# Fitting a minibinder to a bacterial GGDEF domain-containing protein

A methionine, with its flexible, water-avoiding side chain, sits at the heart of the binding site on this bacterial GGDEF domain-containing protein. Polar and acidic residues flank it along a helical surface. The binder is a helical miniprotein of 72 residues. All structures and binding effects here are computed predictions, not measurements.

Target sequence: MEMNINRQILSAPLLPKALETGDEGSAVLMILNNHLNPVKPGSDFKLPTFNLSQAILNALHSARRTNRLIQGLEETEKKLDAERAGIVQADNKAGAARNERISRLAVIANDGSDRFYRQVKKMVKNNYPRVLALCIDVSSYELGERLYGPEKRALFLLLNHKDAVINLLKSLII

Starting binder: MTRAQEFVEFTVMELEKGKNLSLLLKYGFQLYTPDEKDEIIEEMKKAVEREPSPANRSELERSIQTVKKMRQ

A model of the two together, with the target as the first chain:
Amino acid sequence: MEMNINRQILSAPLLPKALETGDEGSAVLMILNNHLNPVKPGSDFKLPTFNLSQAILNALHSARRTNRLIQGLEETEKKLDAERAGIVQADNKAGAARNERISRLAVIANDGSDRFYRQVKKMVKNNYPRVLALCIDVSSYELGERLYGPEKRALFLLLNHKDAVINLLKSLII
Amino acid sequence: MTRAQEFVEFTVMELEKGKNLSLLLKYGFQLYTPDEKDEIIEEMKKAVEREPSPANRSELERSIQTVKKMRQ
């Protein structure tokens, strides 16, 4: 029996608790679902994809100013690996698996190589469902310049705190 | 299944979970074409007929009026 598209939405990773129980959660899920696009033409890897709105940019600046924004896929993978090891140890000690929700948000530009997007796909899969990835439909040069200033580049960013994740996800509906 | 049917099925699922629908309707309905919006309204009417909870029926009827106003 084939699952319909709405059953796929029900199987999607859970939003952070505060966002799910608030008034915005259902709208965020519908917006994410309606903005799924291939990361490159013909790719089977699809991400929610958005223009760089002022609201999204403000949320990224807020994360940056509060030290909740990490640059770079390699550093992110190191941090996520350490988090995963700690979660496994805590679950073993408690003898129970916990509910898993989105708690990390990757934000990526549109000008990565094929290898970059394969690495992002693997990172999301290895940390499922804790990590959600979004694409901003601008180059890493524009994203970096808008966020960090002249001659800066930002291909991959991670929001590493639930409050920053919630704030950015809310910015998609404004 | 059409995109309109998927929207209504999701809306009903969220309603049955006790979620507030106001922002879903306000920002979700506008993602659809005029033809899809008309189909959404008709599918919501069918969903009212199938909804067993009186409270949920009433809320879904209010939701129909909300999206009709947005369609105008």

In the starting model, the binder's first helix lays Phe7 and Phe10 against that methionine, the target's Met30, and its second helix adds Leu24 and Leu31. On either side, the binder forms hydrogen bonds with the target's Ser26 and Asn34. Each mutant is built on the best design so far, called the reference, and compared with it.

## 1. K69E

Would K69E, in the binder's fourth helix, be predicted to bind better or worse than the reference?

Neither; it comes out about the same. The mutation reverses a charge, but neither Lys69 nor its replacement, Glu69, keeps any steady contact with the target. That probably explains why the swap matters so little. The starting design remains the reference.

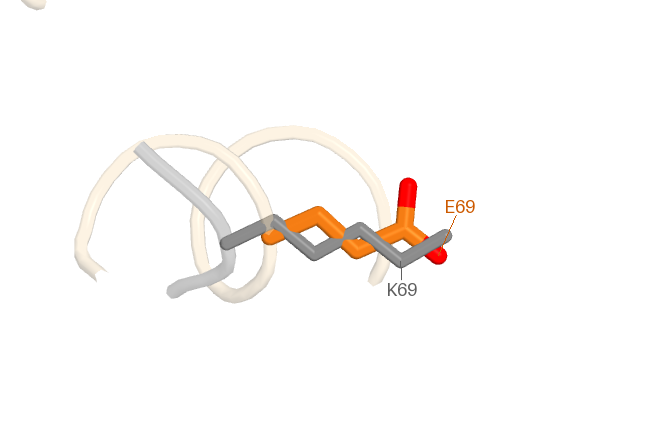
K69E, with the old side chain in gray and the new one in orange; target residues, blue in these close-ups, are too distant to appear here. These views use one predicted model apiece and draw its polar contacts as dashes; some don't hold up in repeat predictions, and the text doesn't count them.

## 2. D35E and M70E

Is the mutant with D35E in the third helix and M70E in the fourth a stronger binder in the model?

Yes, it is predicted to be stronger. Neither position holds a steady contact with the target before or after, so the contacts do not explain the gain. Glutamate generally suits an exposed helix, and an indirect effect on the binder's fold is conceivable, but neither mutation can be credited alone. Both are carried forward in the new reference.

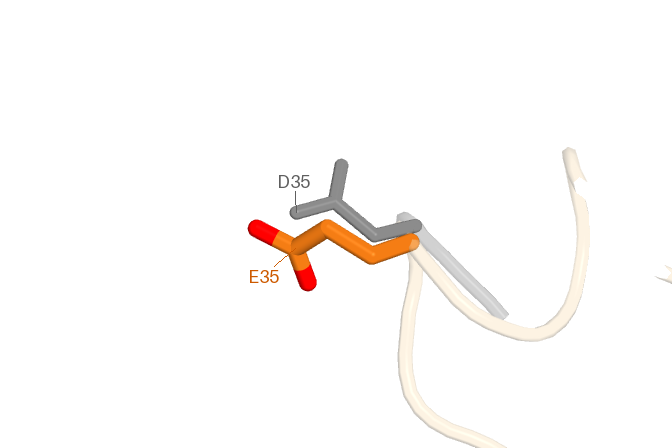
D35E, with no target residue near enough to be drawn.

## 3. E9D and F10R

Rank the first-helix double mutant E9D and F10R against the reference: which is expected to bind more strongly?

The reference, by a wide margin. Its Phe10 rests on the target's Leu10, Ser26, Leu29 and Met30, a largely nonpolar patch. In the mutant, the binder adopts a different pose, and its Arg10 only grazes the target's Tyr128. At binder position 9, glutamate brushes the target's Arg7, whereas the shorter aspartate has no lasting partner.

Putting a charge where a ring was packed is the likelier cause, though the paired mutations prevent a firm assignment. Neither is kept.

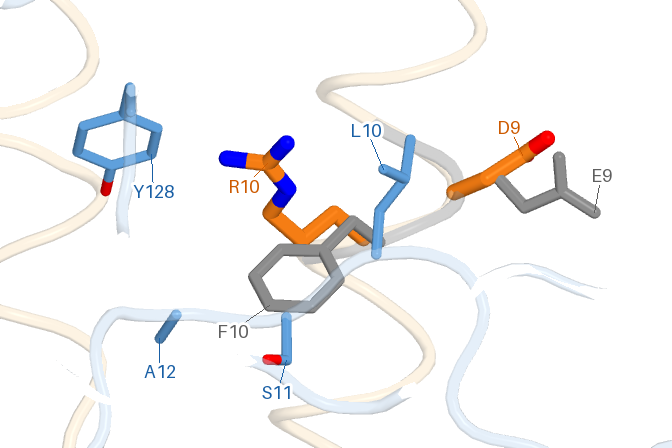
F10R and E9D, with the old binder laid onto the new pose, near the target's Leu10, Ser11, Ala12 and Tyr128.

## 4. L31D

Would L31D, in the second helix, bind better or worse than the reference in the prediction?

Better than the reference. The binder's Leu31 packs against the target's Met30, Ile31 and Asn34. Asp31 stays against Asn34 and now forms hydrogen bonds with both Asn34 and His35. This edge of the site offers hydrogen-bond donors, which a carboxylate can use and a leucine side chain cannot, and that plausibly outweighs the lost nonpolar contact.

Elsewhere, the binder's Asn20 settles against the target's Asp23 and its Leu24 against the target's Ala27, while its Arg3 loses a hydrogen bond to Asn34. L31D joins the reference.

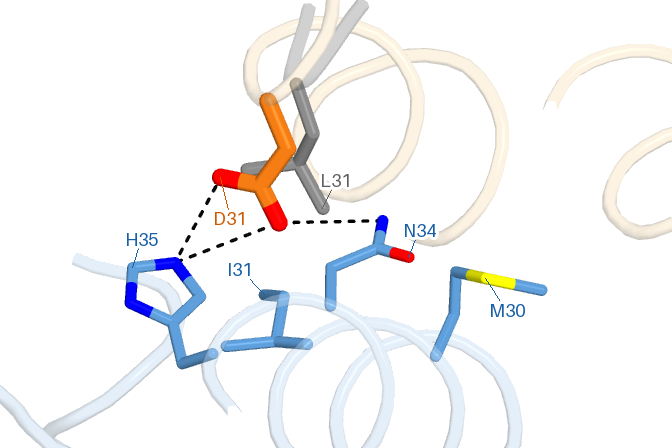
L31D beside the target's Met30, Ile31, Asn34 and His35.

## 5. F10W

Is the first-helix mutant F10W predicted to be a stronger binder?

No, it is computed to be far weaker. The binder's Phe10 fits against the target's Leu10, Ser26, Leu29 and Met30, but with tryptophan there, no reliable pose emerges. The larger ring system may be too bulky for the patch, in which case being aromatic is not enough. With the pose uncertain, this remains an inference. Phe10 stays.

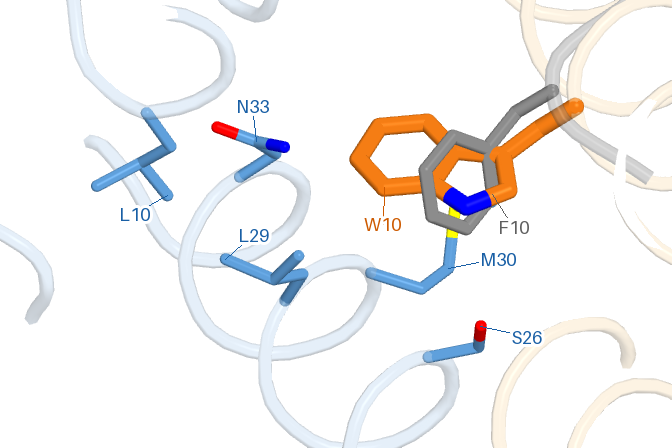
F10W with the target's Leu10, Ser26, Leu29, Met30 and Asn33.

## 6. E14M

Rank E14M, also in the first helix, against the reference: which should bind more strongly, according to the model?

The reference, and by far. The binder's Glu14 both packs against the target's Ser26 and forms a hydrogen bond with it. Met14 preserves the packing but is a poor partner for a hydroxyl, and the bond disappears.

The binder's Lys19 also loses its hydrogen bond to the backbone of the target's Glu20, and its Leu24 comes away from the target's Ser26 and Ala27. The glutamate seems to anchor this whole end of the interface, and it is retained.

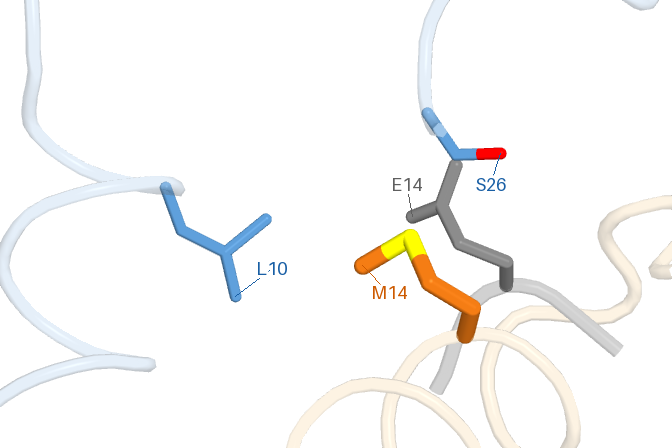
E14M near the target's Leu10 and Ser26.

## 7. F10L

Would F10L, in the first helix, be expected to bind better or worse than the reference?

Far worse, in the prediction. Phenylalanine's packing on the target's Leu10, Ser26, Leu29 and Met30 gives way to a complex that cannot be modelled with confidence. Leucine is nonpolar, but it is smaller and branched, with no flat face. Since tryptophan also fares badly, the patch appears to select for size and shape as well as nonpolar character. The reference is unchanged.

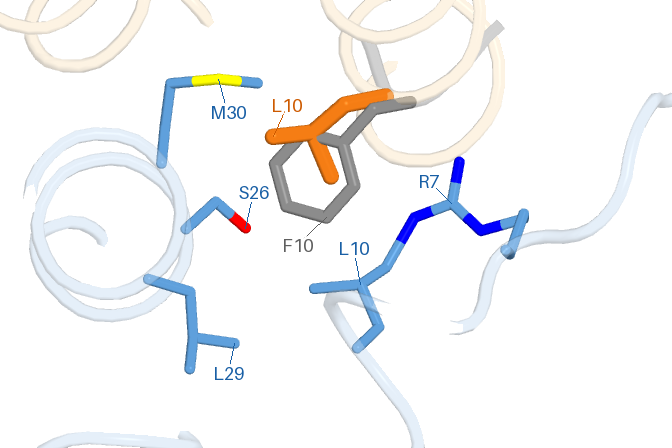
F10L with the target's Arg7, Leu10, Ser26, Leu29 and Met30.

## 8. M1S

Is M1S, at the binder's N-terminus, a stronger binder in the model?

No, it is predicted to be weaker. Neither Met1 nor Ser1 touches the target steadily in this comparison, and the differences lie elsewhere. The binder's Asp31 loses its packing and hydrogen bond with the target's Asn34, which bonds to the backbone of the binder's Gly28 instead. The binder's Leu24 also leaves the target's Ala27. The contacts do not reveal how a terminal mutation causes these shifts. Met1 is kept.

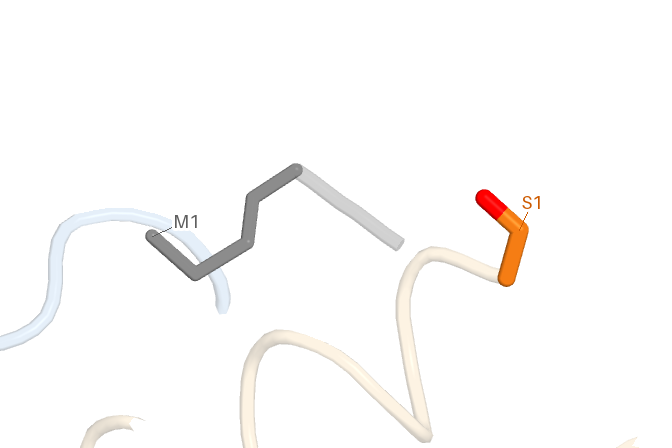
M1S, with the old binder laid onto the new pose and no target residue close enough to show.

## 9. M13E and D31Q

Rank the mutant with M13E in the first helix and D31Q in the second against the reference: which has the stronger predicted binding?

The reference, by a large margin. The binder's Met13 lightly touches the target's Leu10, while Glu13 makes no steady contact. Gln31, longer than aspartate and uncharged, gives up the hydrogen bonds to the target's Asn34 and His35 and only skims them and the target's Ile31.

The binder's Tyr32 gains packing on Met30, but its Glu6 loses both packing on the target's Leu10 and a hydrogen bond to Asn33. The bond from the binder's Lys19 to the target's Glu20 backbone goes too. Either mutation could be responsible, and both are dropped.

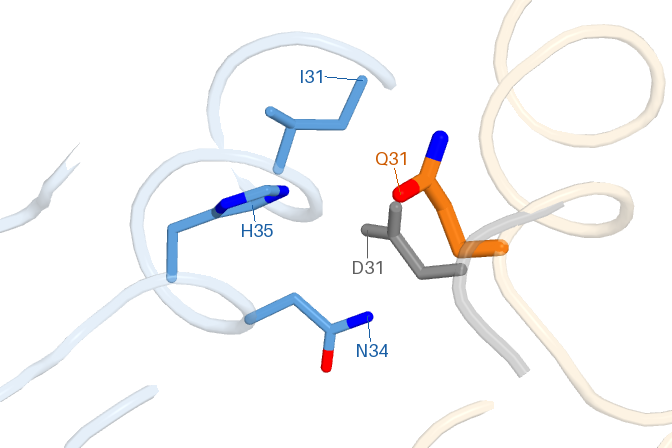
D31Q beside the target's Ile31, Asn34 and His35.

## 10. N20Y

Would N20Y, in the loop between the first two helices, be predicted to bind better or worse than the reference?

Much worse than the reference. The binder's Asn20 packs against the target's Asp23, whereas Tyr20 makes only glancing contact despite its size. The binder's Leu24 again loses the target's Ala27. A compact side chain may be needed for this loop to sit close and position the second helix. Asn20 stays.

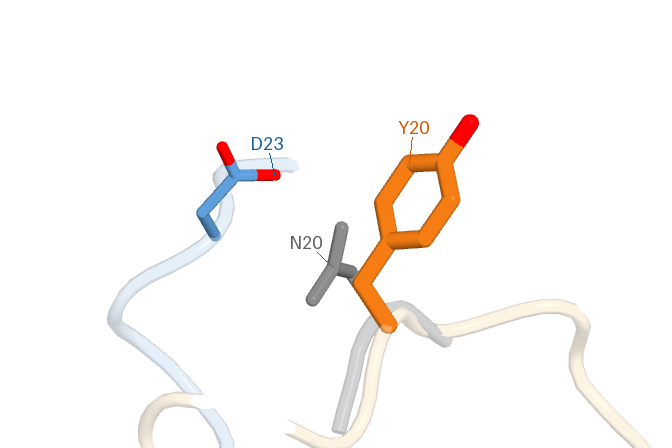
N20Y next to the target's Asp23.

## 11. F7Y

Is the first-helix mutant F7Y expected to be a stronger binder?

No, it is modelled as weaker. The binder's Phe7 and its tyrosine replacement both pack on the target's Met30, but the mutant loses the contact between the binder's Leu24 and the target's Ala27. The added hydroxyl finds no hydrogen-bond partner on the target and may disturb the seating of the helices, although the contacts leave the cause open. The mutation is not kept.

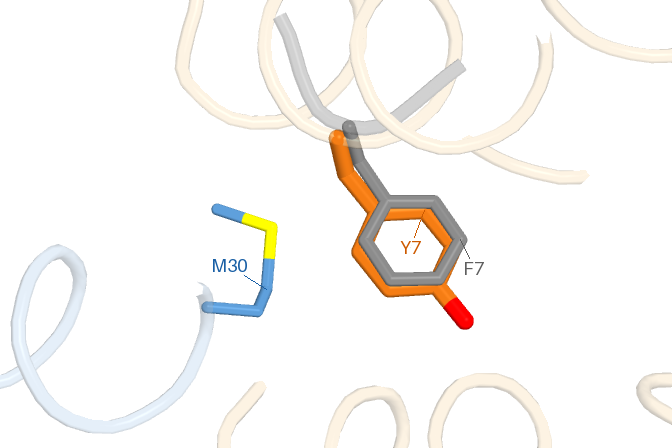
F7Y against the target's Met30.

## 12. N20Q and L23I

Rank the mutant with N20Q in the loop and L23I in the second helix against the reference: which looks stronger in the model?

The reference is predicted to bind far more strongly. The binder's Gln20 only brushes the target's Asp23, where Asn20 packs against it. Ile23 keeps leucine's contacts with the target's Asp23 and Glu24, but the binder's Leu24 loses Ala27.

The resemblance to N20Y suggests that position 20 has little room for larger side chains. Isoleucine, which branches close to the backbone, could also strain the helix, so the blame cannot be divided. Both mutations are discarded.

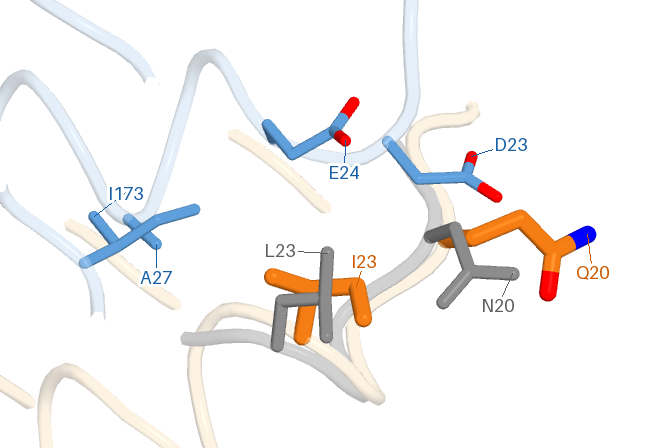
L23I and N20Q with the target's Asp23, Glu24, Ala27 and Ile173.

## 13. G28A

Would G28A, in the second helix, be computed to bind better or worse than the reference?

Better than the reference. With no side chain, the binder's Gly28 makes only faint contact with the target's Met30, Ile31 and Asn34. Alanine adds a methyl group that packs on Met30, apparently filling a small gap. It also favors a helix more than glycine does, which may help. G28A is carried into the new reference.

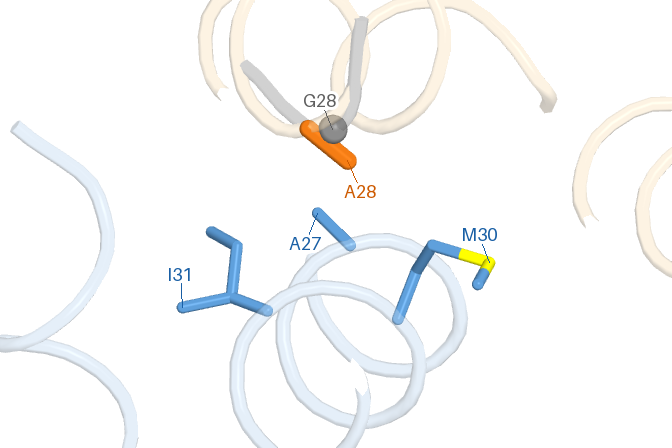
G28A beside the target's Ala27, Met30 and Ile31.

## 14. K19F

Is K19F, in the loop after the first helix, predicted to be a stronger binder?

No, it comes out far weaker. The binder's Lys19 forms a hydrogen bond with the backbone of the target's Glu20, and with Phe19 no dependable pose is found. Phenylalanine has no side-chain donor to offer a backbone carbonyl, so the mutation probably removes a tether at this end of the site. Lys19 is retained.

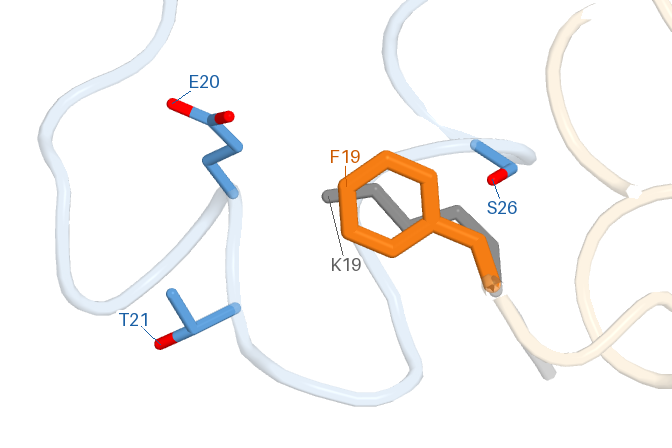
K19F, with the mutant laid onto the earlier design's pose, near the target's Glu20, Thr21 and Ser26.

## 15. F10Y and D31S

Rank the mutant with F10Y in the first helix and D31S in the second against the reference: which is expected to bind more strongly?

The reference, by a long way. The binder's Tyr10 still packs on the target's Ser26, Leu29 and Met30, but no longer on its Leu10. The binder's Ser31 keeps a hydrogen bond to Asn34, while losing the packing there and the bond to His35. Each replacement preserves only part of the original's role, so both may contribute. Neither is carried forward.

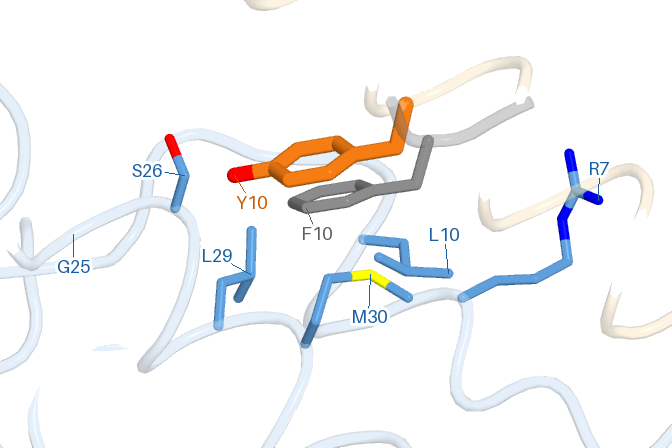
F10Y among the target's Arg7, Leu10, Gly25, Ser26, Leu29 and Met30.

## The best design

The best design combines G28A, L31D, D35E and M70E. It is predicted to bind far better than the starting design, and its interface is modelled with confidence.

Final binder: MTRAQEFVEFTVMELEKGKNLSLLLKYAFQDYTPEEKDEIIEEMKKAVEREPSPANRSELERSIQTVKKERQ

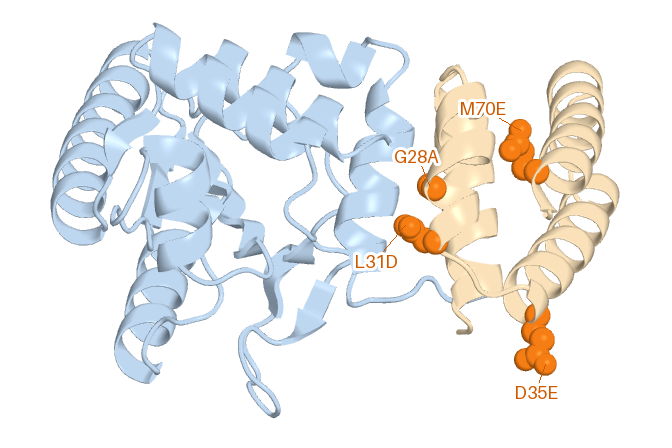
The whole final complex, with the target in pale blue, the binder in pale orange and the side chains that differ from the start as orange spheres.

## What this target wants

The predictions favor a closely fitted nonpolar core around the target's Met30, supplied by the binder's Phe7, Phe10, Leu24 and Ala28. Position 10 appears especially demanding, since every mutant that replaces its phenylalanine fares far worse. Position 7 prefers phenylalanine to tyrosine, and position 28 prefers alanine to glycine. The binder's Tyr27, never varied, extends the packing to the target's Ile173 and Ile174.

Around that core, the models favor polar side chains of the right length. At one end, the binder's Glu14 bonds to the target's Ser26, its Lys19 reaches the Glu20 backbone, and its compact Asn20 lies with Leu23 against the target's Asp23. At the other, the binder's Asp31 bonds to the target's Asn34 and His35, supported by the binder's Tyr32 at Asn34 and Glu6 at Asn33.

The predictions argue against adding charge or hydroxyls to the core rings, resizing Phe10, enlarging Asn20, or making positions 14 and 19 nonpolar. Loss of the contact between the binder's Leu24 and the target's Ala27 is a recurring warning sign, even when the mutation lies elsewhere.